Designing an antibody Fv against a bacterial nucleotidyltransferase domain-containing protein

Target sequence: MESENKNLLKLKELVTGFLKDEKVTILVFGSRARKENLPFSDVDIGIMPHNGFSDIKLALLREKIEDSSIPYKVDIVNLAEVSQGFRKEVLKDAVIWKD

Starting Fv: VH: QVQLVQSGAEVKKPGASVKVSCKASGYTSGILGISWVRQAPGQGLEWMGVIYPFDLKDYAQKLQGRVTMTTDTSTSTAYMELRSLRSDDTAVYYCARIEERALPVWGQGTTVTVSS VL: DIQMTQSPSSLSASVGDRVTITCRASEDIRDYLSWYQQKPGKAPKLLIYAADRLQTGVPSRFSGSGSGTDFTLTISSLQPEDFATYYCQQADENYTFGQGTKLEIK

Residues are numbered sequentially along each chain, not by an antibody scheme, and binder residues are called heavy or light. All structures and outcomes here are computed, so a ranking reflects a predicted interface and not a measured affinity.

The site centers on a helical stretch of the target from Gln84 to Asp93, which displays charged Arg87, Lys88, Glu89 and Lys92. Alongside lie the target's hydrophobic Met48, Leu91, Val95 and Ile96, its C-terminal Asp99, and a largely polar segment from Ala33 to Leu38. In the starting model, CDR-H2 lies against the helix, CDR-H3 follows its end, CDR-H1 reaches toward the C-terminus, and CDR-L2 meets target Arg34 and Lys35. Each variant is made from the running best and compared with it, beginning with the starting Fv.

1. Heavy Asp58Gly, in CDR-H2, ranks worse and is dropped. The aspartate forms a salt bridge with target Lys88, and glycine has no side chain to offer the lysine. Losing that charge pair is a plausible cause, although the variant cannot be placed reliably enough to read its contacts.

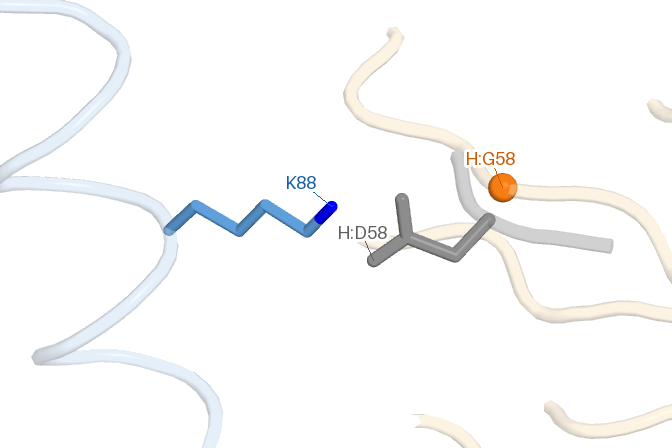
Heavy Asp58Gly beside target Lys88, with the old side chain in gray, the new in orange and the target in blue, as in every close-up. In every panel, a dashed line is a polar contact in that particular model; the text goes by what most predictions agree on, which may be fewer bonds.

2. Heavy Leu56Thr, also in CDR-H2, ranks about the same, so leucine stays. Leucine rests against target Gln84, Arg87 and Lys88. The smaller threonine still touches Lys88 and hydrogen bonds to Arg87. Elsewhere, heavy Arg97 gains a salt bridge with target Asp99, while heavy Tyr52 loses its packing on target Lys92. The polar gains may roughly offset the lost packing.

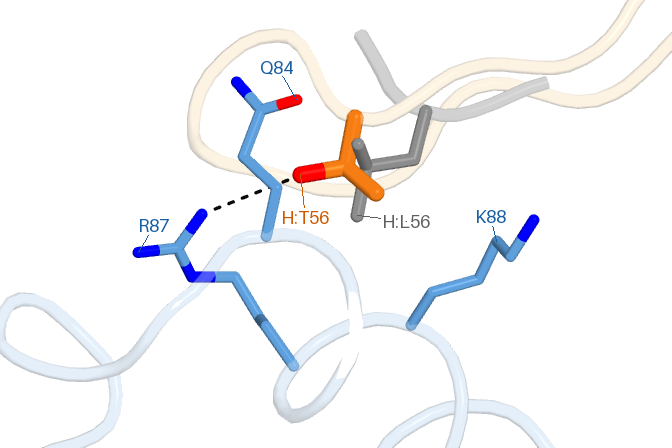
Heavy Leu56Thr with target Gln84, Arg87 and Lys88.

3. Heavy Gly30Ser, in CDR-H1, leaves the ranking essentially unchanged and is not kept. Glycine only grazes target His50, whereas serine hydrogen bonds to target Thr25 and Asp99. Hydrogen bonds at a protein surface replace bonds to water, which may explain why these bring no evident gain.

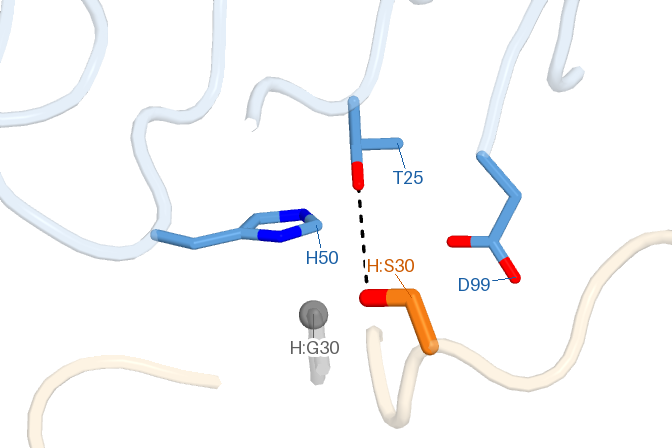
Heavy Gly30Ser with target Thr25, His50 and Asp99.

4. Heavy Phe54Gln in CDR-H2 and light Asp92Gln in CDR-L3 together rank about level with the running best, and neither is retained. The phenylalanine covers target Met48, Ala80 and Arg87, of which glutamine keeps only Met48. Light residue 92 skims target Lys92 in either form. New contacts elsewhere, including heavy Ser29 and Arg97 with target Asp99, may compensate for the missing ring, but the effects of the paired mutations cannot be separated.

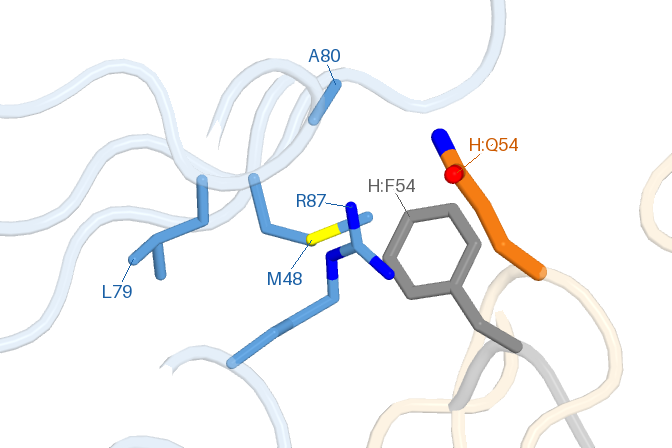
Heavy Phe54Gln with target Met48, Leu79, Ala80 and Arg87.

5. Heavy Glu100Arg, in CDR-H3, ranks better and becomes the running best. Glutamate touches target Val95 and makes a main-chain hydrogen bond with target Ala94. Arginine keeps the Val95 contact, bonds instead to the main chain of target Asp93, and extends to target Ala33 and Arg34. Its longer reach seems to outweigh the cost of bringing a positive charge near target Lys35. The backbones of heavy Ser29 and Gly30 also gain hydrogen bonds to target Asp99.

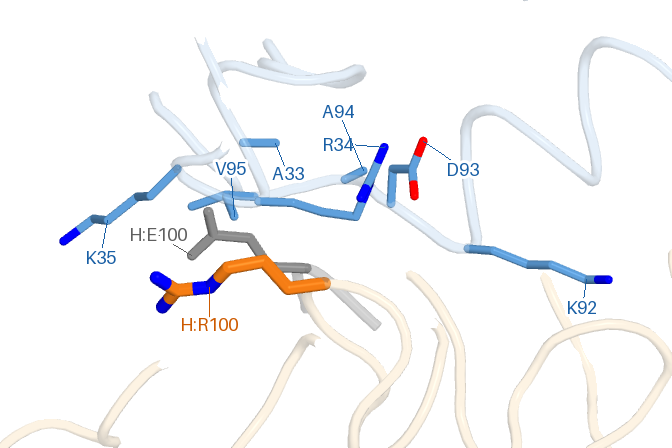
Heavy Glu100Arg with target Ala33 to Lys35 and Lys92 to Val95.

6. Heavy Arg101Glu, at the next CDR-H3 position, ranks far worse and is discarded. Although close to positive target Arg34 and Lys92, this arginine forms salt bridges with target Glu89 and Asp93 and a main-chain hydrogen bond with Lys92. The glutamate variant yields no dependable binding geometry. A reasonable inference is that reversing the charge turns attraction to the acidic pair into repulsion.

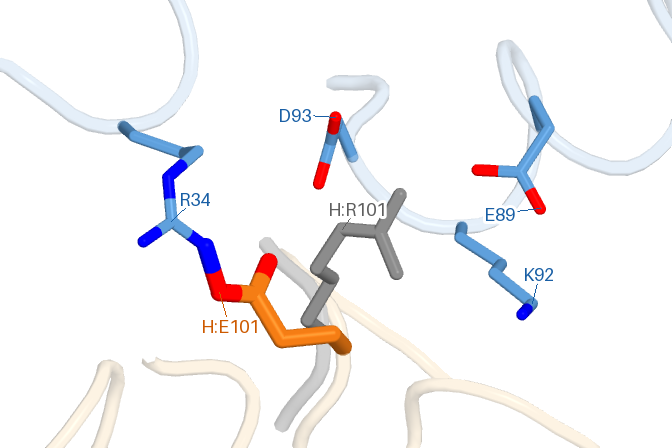
Heavy Arg101Glu with target Arg34, Glu89, Lys92 and Asp93.

7. With light Tyr95Trp, in CDR-L3, the design ranks better, and the mutation is carried forward. Tyrosine hardly reaches target Lys92, but the larger tryptophan packs against it. Lysine has a long hydrocarbon stem that suits a broad aromatic face, which probably helps here. A new salt bridge between light Asp52 and target Lys35 may also contribute.

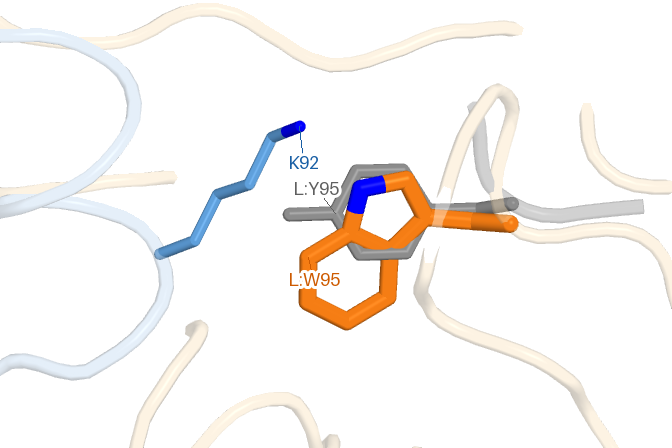
Light Tyr95Trp with target Lys92.

8. Heavy Ile98Ala, in CDR-H3, ranks worse, so isoleucine remains. It too lies against target Lys92, whereas alanine makes no lasting contact with the target. Read with the previous variant, this suggests that nonpolar bulk around this lysine is useful.

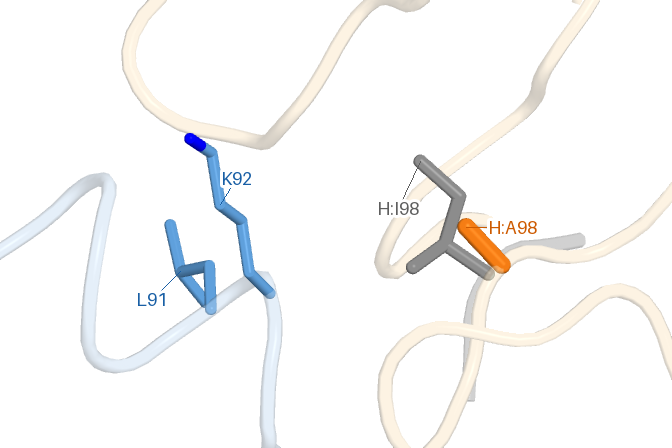
Heavy Ile98Ala with target Leu91 and Lys92.

9. Heavy Leu56Tyr, in CDR-H2, ranks far worse and is set aside. Tyrosine touches and hydrogen bonds to target Lys88, but gives up leucine's contacts with target Gln84 and Arg87. Packing is also lost between heavy Tyr52 and target Lys88, heavy Ile98 and target Lys92, and heavy Glu99 and target Val95. Since threonine is tolerated here, the likely problem is the size of the ring and not its hydroxyl group.

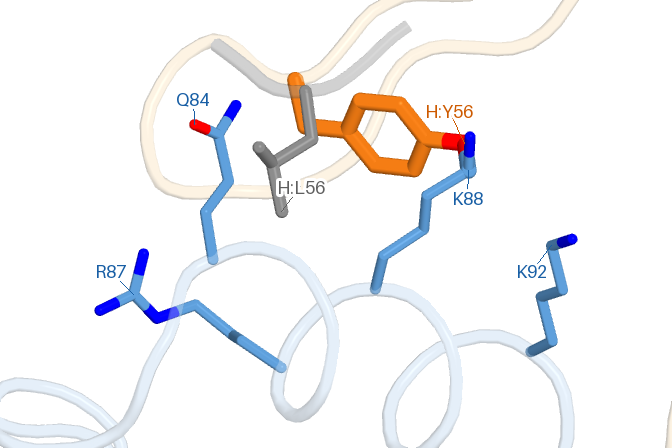
Heavy Leu56Tyr with target Gln84, Arg87, Lys88 and Lys92.

10. Heavy Pro53Gly, in CDR-H2, ranks better and joins the running best. Proline sits against target Met48 and Leu91, while glycine only brushes Leu91. Neighboring heavy Phe54 now packs against target Leu91 and leaves target Arg87, and some CDR-H1 packing disappears. A more flexible backbone may let the ring settle on the hydrophobic patch, though the contacts alone do not establish why the ranking improves.

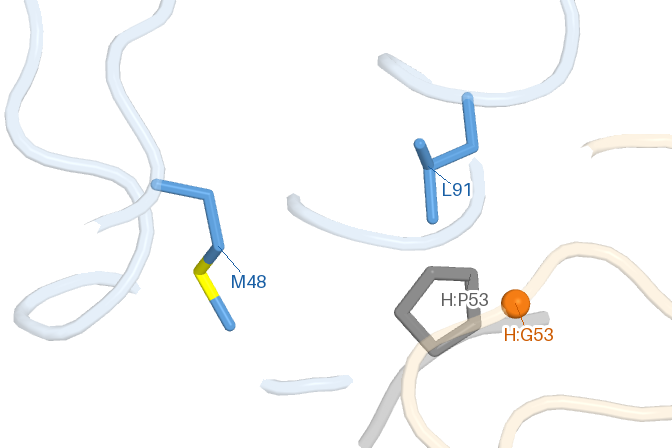
Heavy Pro53Gly with target Met48 and Leu91.

11. Heavy Lys57Ser, in CDR-H2, ranks worse and is not adopted. Both side chains make only marginal contact with target Lys88, so local contacts do not explain the result. The effect may be indirect: heavy Phe54 loses target Leu91, and heavy Arg100 loses both its packing on target Arg34 and a salt bridge that it has by now formed with target Glu36.

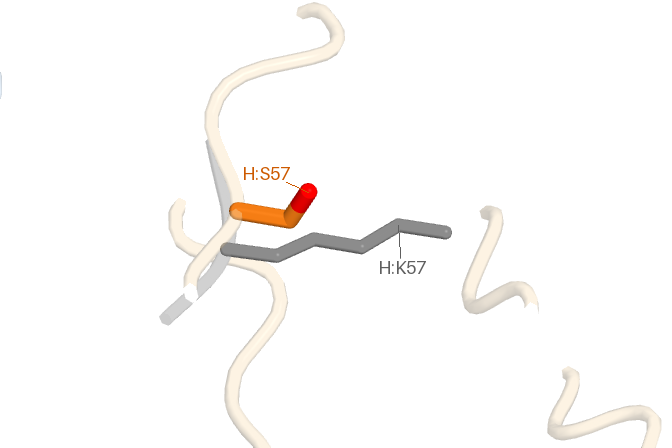
Heavy Lys57Ser, with no target residue near enough to draw.

12. Light Asp92Gly, in CDR-L3, makes little difference to the ranking, and aspartate is kept. A backbone hydrogen bond to target Lys92 gives way to glancing contact with target Glu89 and Lys92. As the earlier glutamine variant also hints, this position appears not to need its acidic side chain.

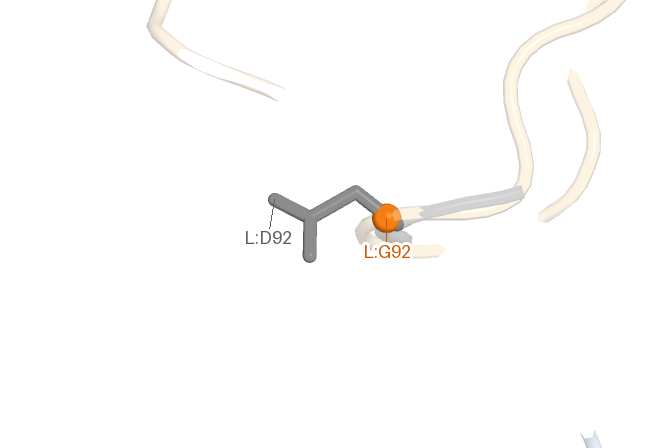
Light Asp92Gly, with no target residue within drawing range.

13. Heavy Tyr27Asn and heavy Gly30Ser, both in CDR-H1, together rank better and are carried forward. Neither tyrosine nor asparagine at position 27 holds a steady contact with the target. Serine packs against and hydrogen bonds to target Asp99, which glycine scarcely reaches. That is the visible gain, but Gly30Ser alone is neutral in the starting Fv, so the benefit could come from Tyr27Asn, from the combination, or from serine in its changed surroundings.

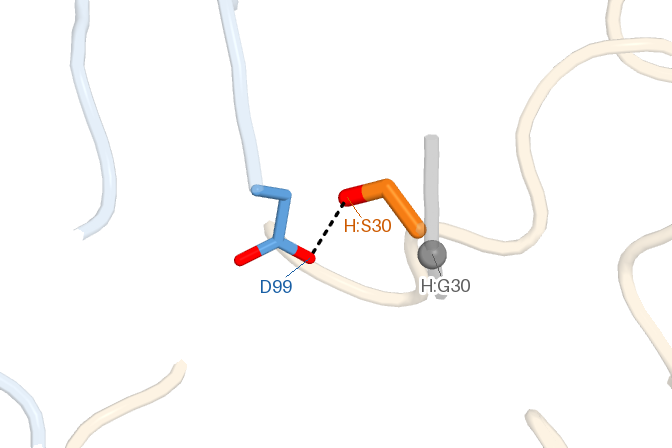
Heavy Gly30Ser with target Asp99.

14. Heavy Tyr52Ala in CDR-H2, combined with light Tyr32Leu in CDR-L1, ranks far worse, and both tyrosines stay. Heavy Tyr52 spans target Lys88, Leu91 and Lys92, whereas alanine reaches only Leu91. Light residue 32 contacts target Arg34 either way, and the CDR-H1 contacts around target Asp99 rearrange. Losing the ring across the helix is the most obvious explanation, but neither mutation is tested alone.

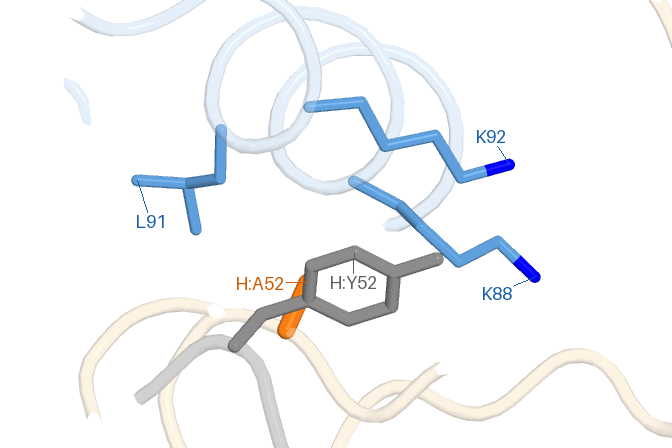
Heavy Tyr52Ala with target Lys88, Leu91 and Lys92.

15. Heavy Arg100Trp, in CDR-H3, ranks worse, leaving arginine in place. Tryptophan reproduces the packing on target Ala33, Arg34 and Val95 and the hydrogen bonds to the target backbone, but cannot form the salt bridge with target Glu36. Light Ala50 and Asp52 also lose hold of target Lys35. Arginine may outrank both glutamate and tryptophan here because it combines reach with positive charge.

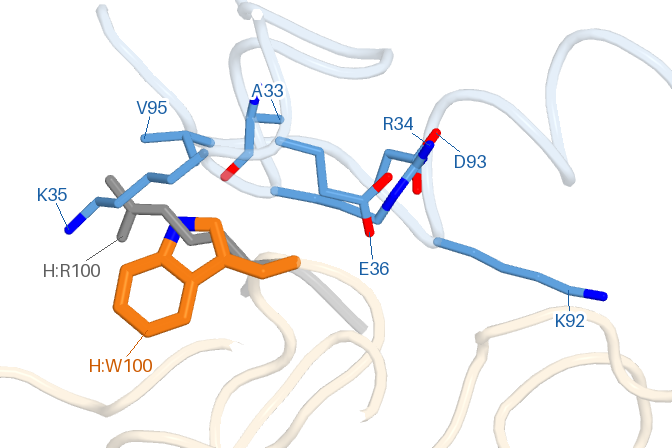
Heavy Arg100Trp with target Ala33 to Glu36, Lys92, Asp93 and Val95.

The overall best is variant 13, which carries heavy Tyr27Asn, Gly30Ser, Pro53Gly and Glu100Arg together with light Tyr95Trp. It ranks far better than the starting Fv, and its interface is predicted with moderate confidence.

Final Fv: VH: QVQLVQSGAEVKKPGASVKVSCKASGNTSSILGISWVRQAPGQGLEWMGVIYGFDLKDYAQKLQGRVTMTTDTSTSTAYMELRSLRSDDTAVYYCARIERRALPVWGQGTTVTVSS VL: DIQMTQSPSSLSASVGDRVTITCRASEDIRDYLSWYQQKPGKAPKLLIYAADRLQTGVPSRFSGSGSGTDFTLTISSLQPEDFATYYCQQADENWTFGQGTKLEIK

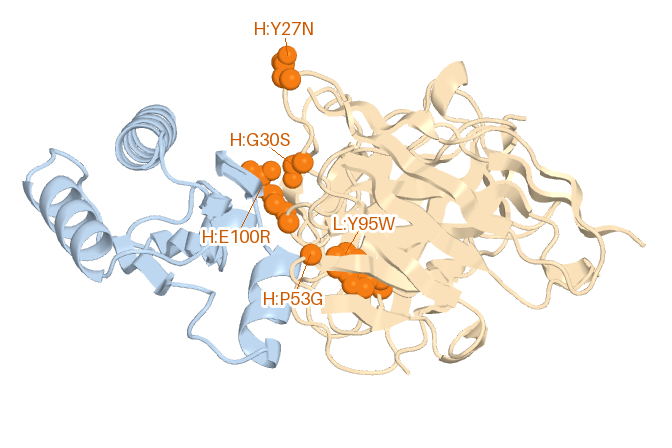
The whole final complex, with the target in pale blue, the binder in pale orange and the side chains that differ from the start as orange spheres.

Against this target, the predictions favor a binder that packs around the helix lysines. Aromatic heavy Tyr52 lies across target Lys88 and Lys92, while bulky nonpolar side chains at heavy 98 and light 95 add cover for Lys92. Heavy 56 suits a small or medium side chain, such as threonine or leucine, that meets both target Arg87 and Lys88.

They also favor charges matched to individual partners: aspartate at heavy 58 for target Lys88, arginine at heavy 101 for target Glu89 and Asp93, and arginine at heavy 100 reaching to target Glu36. Glycine is preferred to proline at heavy 53, and asparagine at heavy 27 with serine at heavy 30 is favored as a pair. Light 92 is tolerant, and heavy 54 may be too.

The changes to avoid, by these predictions, are an acid at heavy 101, a large ring at heavy 56 or 100, shortened side chains at heavy 57, 58 or 98, and the joint loss of the tyrosines at heavy 52 and light 32. An added hydrogen bond is not by itself a reason to expect tighter binding.